# Side-chain swaps in a minibinder against a PqqD family protein

Target, a PqqD family protein from Eubacteriales, or possibly one domain of it: MKLSPNFLIHVQDDEHLLIPVSDAKFSGVVRGNKTFGAIISCLKDETTEEGIVESLKAQFEGADEEVIKADVAKALSELRKIEAITD

Starting minibinder, 93 residues: SESDKYKLYVFIFKIKIEEDGERRKVYDLVIQIVDKETGEIVAESRQIIRDKKKLEEIVKQLYPYPGNIYDGDEEDYEKNKEKIREKIKKALQ

Co-folded model of the target and the binder:
């Protein structure tokens, strides 16, 4: 899975915006916190859900793995709804 | 930081379209990502928003940019875009 080329990541004030920029069907923008930003940054290159979880575990020491897994699953579900992920 | 290289400019043009034989006022939402040093537009999002409530929700997601929104005619924008961009840039400071 990888971020769709129809979306751009813009970083401002330690927050990440996901902005439709090409042929995206989604209308709007997505604003995310630092965790969301870490997830979509992993999607700049081909990866897997497990790969994203492992990356976040490395970035957020002491974080509960089940919380990380839940956050990743939720974010990927939301991103797929707006067609922000390609397989 | 990437936020130090780029600025967002937000433009909302009120335009009229014909749908089902009726003229309707809608919003043309344009988001430009601009390189601060060169002034070059490096990316652009253009979206037709039909619902004012939907537009207000999107603008909230664009915080802190609500004060940088140009609200006007696209034709007047094209005639005056340098002046409009300077007004928006000044409002970002």
């Amino acid at each position: 899975m990888k971020l769709s080329p129809n979306f751009l990541i813009h970083v401002q004030d330690d927050e990440h915006l996901l902005i439709p920029v090409s042929d995206a069907k989604f209308s709007g923008v997505v604003r995310g916190n630092k965790t969301f930003g870490a997830i979509i940054s992993c999607l700049k290159d081909e990866t897997t859900e497990e790969g994203i979880v492992e990356s976040l575990k490395a970035q957020f020491e002491g974080a509960d793995e089940e919380v990380i897994k839940a956050d990743v699953a939720k974010a990927l579900s939301e991103l797929r709804k707006i067609e922000a992920i390609t397989d | 930081s990437e936020s130090d290289k780029y600025k967002l400019y937000v433009f909302i043009f009120k335009i009229k379209i014909e749908e089902d034989g009726e003229r309707r006022k809608v919003y043309d939402l344009v988001i430009q990502i601009v390189d601060k040093e060169t002034g070059e537009i490096v990316a652009e999002s253009r979206q037709i928003i039909r619902d004012k409530k939907k537009l207000e929700e999107i603008v909230k997601q664009l915080y802190p940019y609500p004060g940088n929104i140009y609200d006007g005619d696209e034709e007047d924008y094209e005639k005056n875009k340098e002046k409009i961009r300077e007004k928006i840039k000044k409002a970002l400071q």

In the starting design, the binder's three strands, first helix and nearby loops meet the target at Leu8, His10 to Gln12, Ile19, Pro20, Ser27 to Val29 and Arg31. Every structure and outcome here is computed, and nothing is measured in the laboratory. Each variant is built from the best design so far, the current lead, and compared with it. Swaps always refer to the binder.

## Variant 1

What does Q47E do in the third strand?

Result: It is predicted to bind worse. Binder Gln47 rests against target Ser27 and Gly28 and hydrogen-bonds to the Gly28 backbone, but the variant has no reliable pose. Glutamate lacks the amide's hydrogen-bond donor and adds a charge, which may suit this loop poorly.

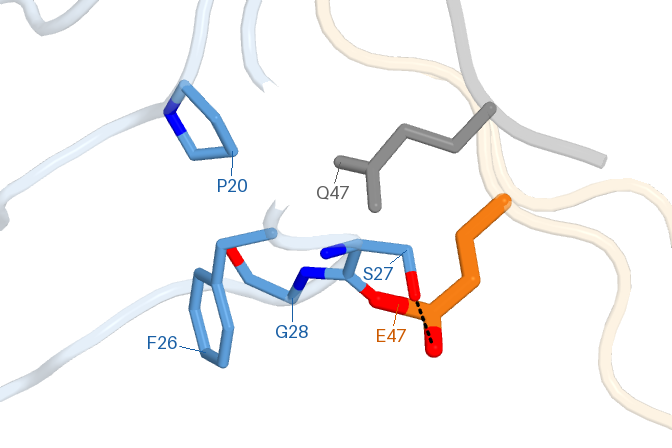
Q47E beside target Pro20 and Phe26 to Gly28, with the old side chain gray, the new one orange and target residues blue. Each close-up shows one of several predicted models, with close polar atoms joined by dashes; only those that persist from model to model count as bonds in the text.

## Variant 2

How does E2N+I58V compare?

Result: The score is about level, so the current lead stays. In the binder's first helix, Ile58 covers target Gly28 and Val29, while the shorter valine reaches only Gly28. Binder position 2 merely grazes the target either way.

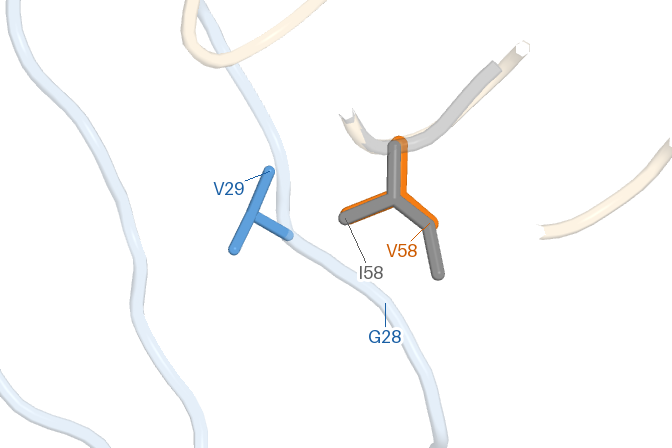
I58V beside target Gly28 and Val29.

## Variant 3

What follows from L8T+L62Y+P64R?

Result: The set is expected to hurt, and its placement is uncertain. Binder Leu8 normally leans on target His10 and binder Leu62 on target Val29, while Pro64 is peripheral. A small polar threonine or a bulky tyrosine could spoil that packing, though neither is tested alone.

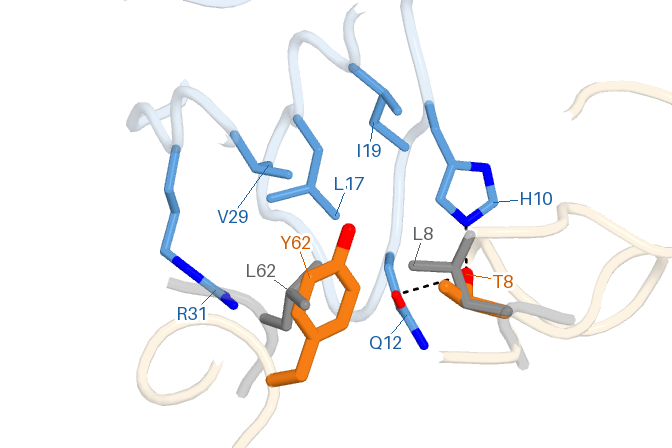
L62Y and L8T with target His10, Leu17, Ile19, Val29 and Arg31.

## Variant 4

How does A43G+S45E+I58T fare?

Result: It is inferior by the score, with no dependable pose. Binder Ser45, in the third strand, hydrogen-bonds to the target's Pro20 backbone, where glutamate may be too long. Threonine also makes the binder's contact with target Gly28 and Val29 more polar, and glycine may loosen the strand.

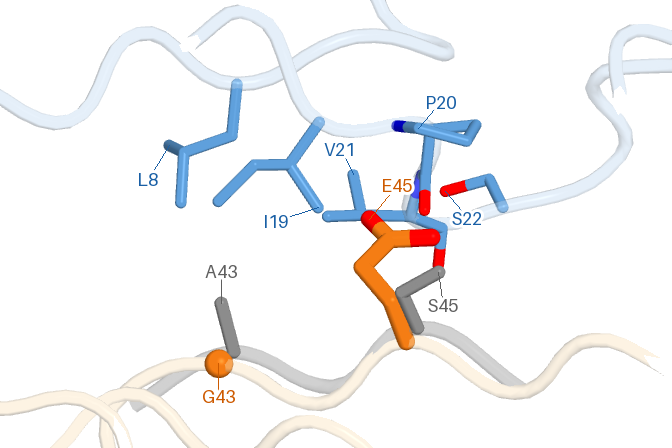
S45E and A43G, laid onto the earlier pose, near target Leu8 and Ile19 to Ser22.

## Variant 5

What is the effect of A43V+L62M?

Result: Binding is predicted to be worse, and no clear pose emerges. Binder Ala43 only brushes target Leu8, whereas binder Leu62 sits against target Val29. Both replacements are hydrophobic, so shape may matter at one or both positions.

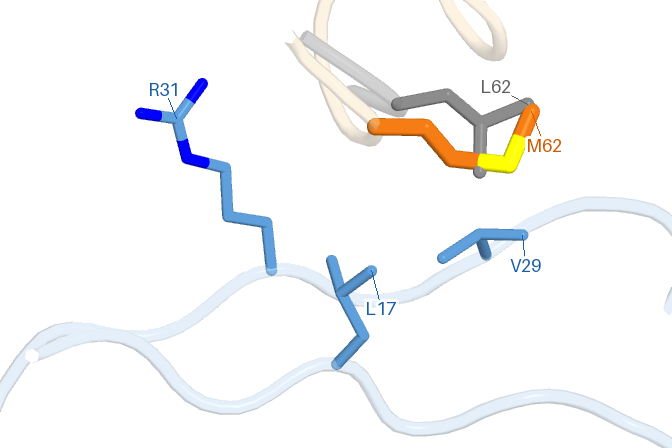
L62M near target Leu17, Val29 and Arg31.

## Variant 6

Where does Y6N+Q61N leave the design?

Result: It is predicted to bind better and becomes the current lead. Binder Gln61, in the first helix, lies against target Val29 and Arg31, with a backbone hydrogen bond to Arg31. The shorter Asn61 still lies against Arg31 but hydrogen-bonds to the Val29 backbone. That bond may explain the gain, since binder position 6 only skims target His10 throughout, but the swaps are not separated.

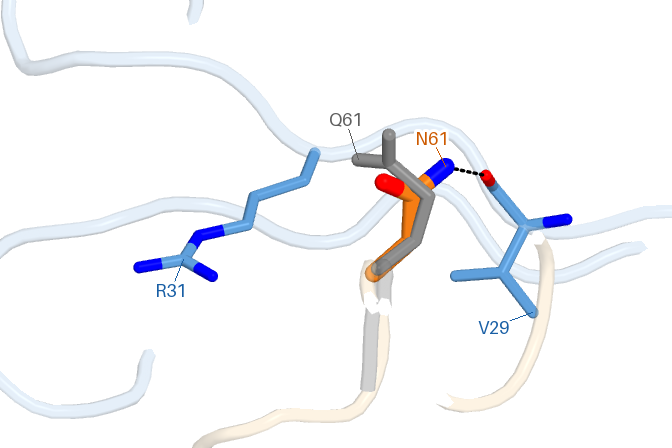
Q61N beside target Val29 and Arg31.

## Variant 7

What does Y65F do in the loop after the first helix?

Result: It is predicted to be harmless but no better, and is not kept. Binder Tyr65 contacts target Gln12, while phenylalanine, lacking the hydroxyl, spreads across target His10, Gln12, Glu15 and Leu17. Binder Gln47 also gains a hydrogen bond to target Ser27. More contact need not mean a better prediction.

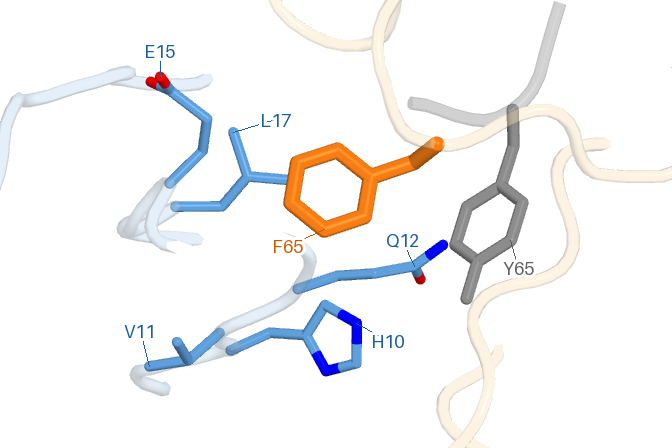
Y65F among target His10, Gln12, Glu15 and Leu17.

## Variant 8

How does E44Q+N80M perform?

Result: The pair is predicted to be harmful and leaves the pose unresolved. Binder Glu44 hardly reaches target Val21, and binder Asn80, in the second helix, makes no lasting contact. The interface offers no explanation.

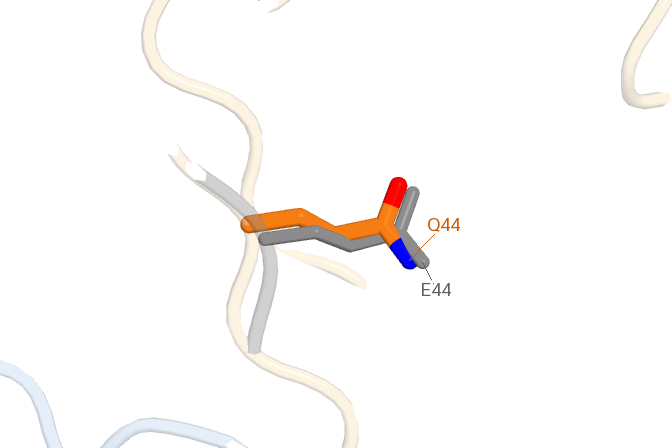
E44Q, with no target residue close enough to draw.

## Variant 9

What does N6E change in the first strand?

Result: Predicted binding is essentially unchanged, and the binder keeps Asn6. Both side chains only skim target His10, which may be why the added charge matters little.

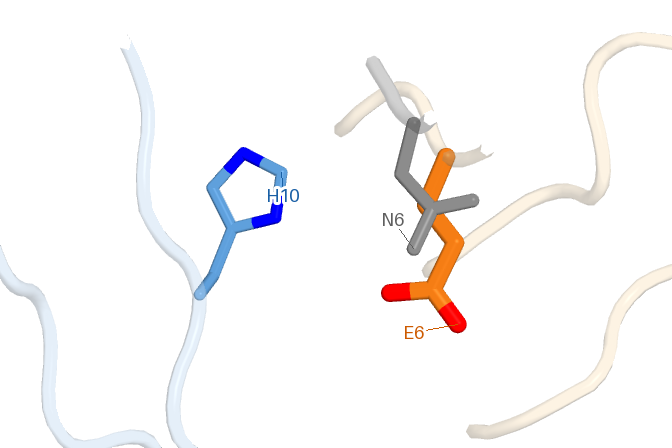
N6E near target His10.

## Variant 10

How does N6H+I33M compare?

Result: It is expected neither to help nor to hurt, and is set aside. In the binder's second strand, Met33 keeps isoleucine's contact with target Leu8 and also reaches target His10. Binder His6 stays at the fringe.

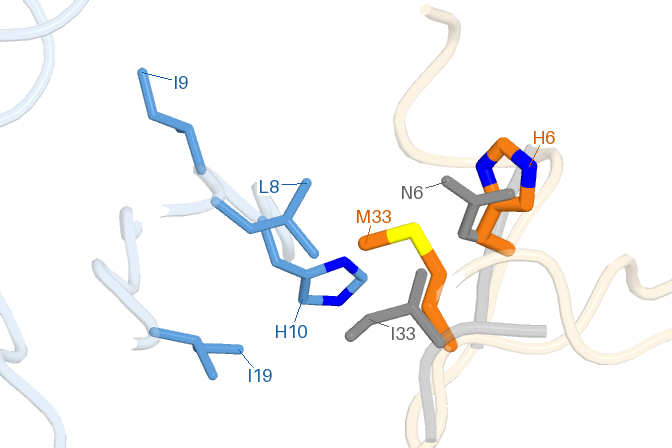
I33M and N6H near target Leu8, Ile9, His10 and Ile19.

## Variant 11

What follows from E44K+N61P+L62M?

Result: The variant is predicted to bind far worse and has no trustworthy pose. Proline cannot make binder Asn61's side-chain hydrogen bond to target Val29 and may distort the helix. The neighbouring leucine, which also meets Val29, changes too, as does the charge at binder position 44, so the cause is unassigned.

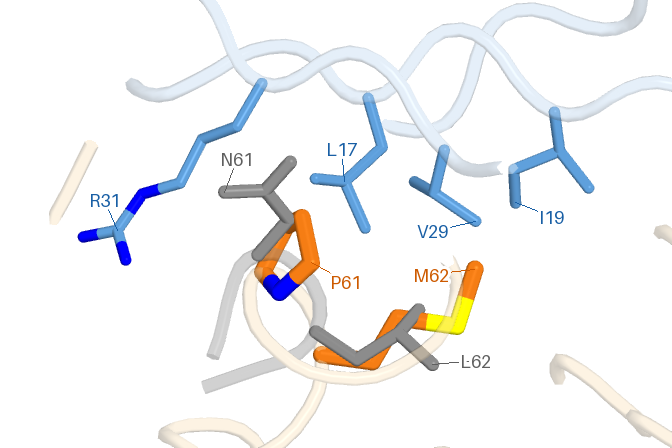
N61P and L62M, laid onto the earlier pose, near target Leu17, Ile19, Val29 and Arg31.

## Variant 12

What does Q32N do in the second strand?

Result: It is superior by the score and is carried forward. Neither amide makes steady contact with the target, so the contacts do not account for the gain.

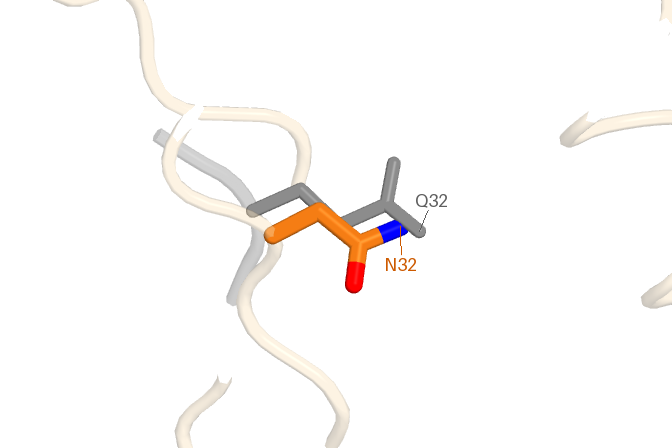
Q32N, with no target residue close enough to draw.

## Variant 13

How does Y9F+E44Q+G67I fare?

Result: The set is expected to help, and becomes the current lead. Binder positions 9 and 67 make no steady contact, and 44 still only brushes target Val21 and Ser22. Elsewhere, binder Lys54 settles against target Ser27, Asn61 gains a backbone hydrogen bond to target Arg31, and Tyr65 hydrogen-bonds to target His10. The benefit may therefore be indirect. E44Q also appears in variant 8, so its effect remains unclear.

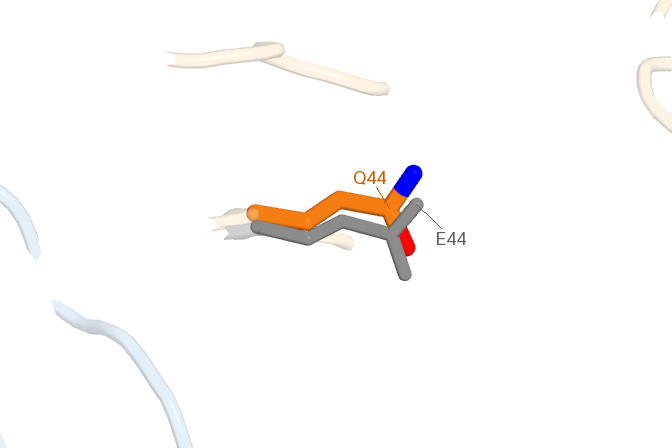
E44Q, with no target residue near enough to appear.

## Variant 14

What is the effect of S1F+N6W?

Result: It is far inferior by the score. Both positions previously only graze the target. Now binder Phe1 presses against target Leu3 and Lys44, and binder Trp6 against target Leu8, while binder Lys54 loses its packing on target Ser27. The large rings may pull the binder into a poorer position.

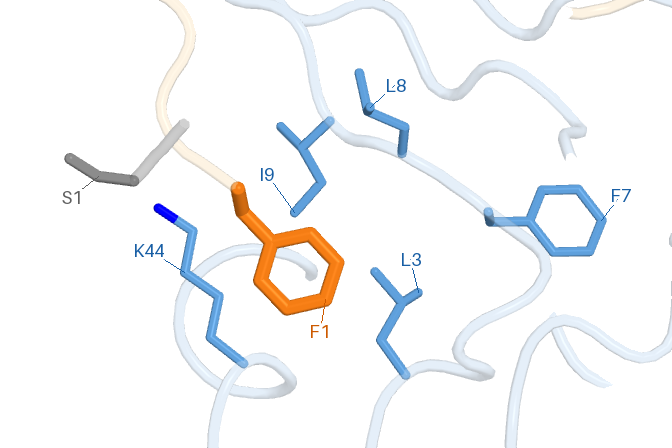
S1F, with the old binder laid onto the new pose, near target Leu3, Phe7, Leu8 and Lys44.

## Variant 15

Where does K7E+I49L+N61G leave the design?

Result: A large drop in binding is predicted. Binder Gly61 keeps the backbone hydrogen bond to target Arg31, but loses asparagine's packing there and its bond to target Val29. This is a plausible cause, though not isolated. Binder position 7 also loses its faint touch on target His10, while position 49 stays marginal.

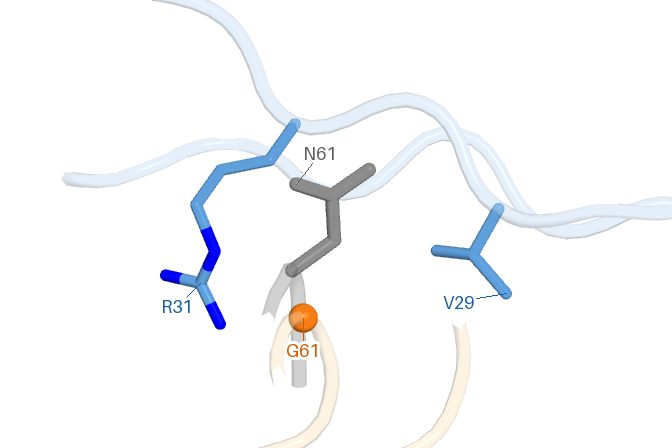
N61G beside target Val29 and Arg31.

## Variant 16

How does L8Y+S45M+I58A perform?

Result: It is expected to hurt badly, and no convincing pose is found. Tyrosine may crowd binder Leu8's place against target His10 and Ile19. Methionine lacks serine's hydroxyl for bonding to target Pro20, and alanine offers little to target Gly28 and Val29. Any of these could contribute.

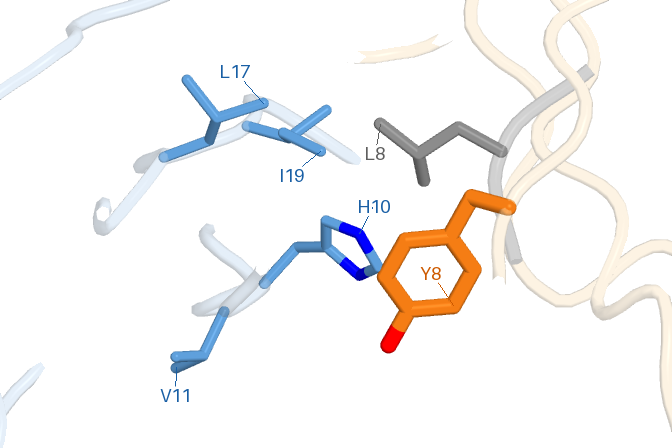
L8Y, laid onto the earlier pose, near target His10, Val11, Leu17 and Ile19.

## The best design

Variant 13 is the best overall, carrying Y6N+Y9F+Q32N+E44Q+Q61N+G67I. It is predicted to bind far better than the start, with a confidently modelled interface.

Final sequence: SESDKNKLFVFIFKIKIEEDGERRKVYDLVINIVDKETGEIVAQSRQIIRDKKKLEEIVKNLYPYPINIYDGDEEDYEKNKEKIREKIKKALQ

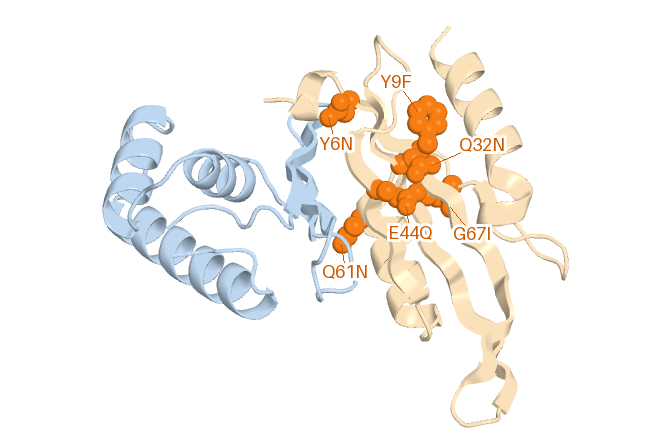
The final complex, with the target pale blue, the binder pale orange and side chains that differ from the start as orange spheres.

## What this target wants from a binder

The predictions favor medium-sized hydrophobic side chains: binder Leu8 against target His10 and Ile19, Ile33 against target Leu8, and Ile58 and Leu62 over the target's Gly28 and Val29. Met33 and Val58 appear tolerated, as does phenylalanine in place of Tyr65, whose ring meets target His10 and Gln12.

They also favor hydrogen bonds to the target's backbone, from binder Ser45 to Pro20, Gln47 to Gly28, Lys54 to Ser27 and Asn61 to Val29. Backbone bonds link binder Asn61 and Tyr63 to target Arg31.

The clearest swap to avoid is glutamate at binder position 47. Evidence from combined swaps also argues against proline or glycine at 61, long side chains at 45, replacing Leu8 or Leu62, and large aromatic rings at 1 and 6 together.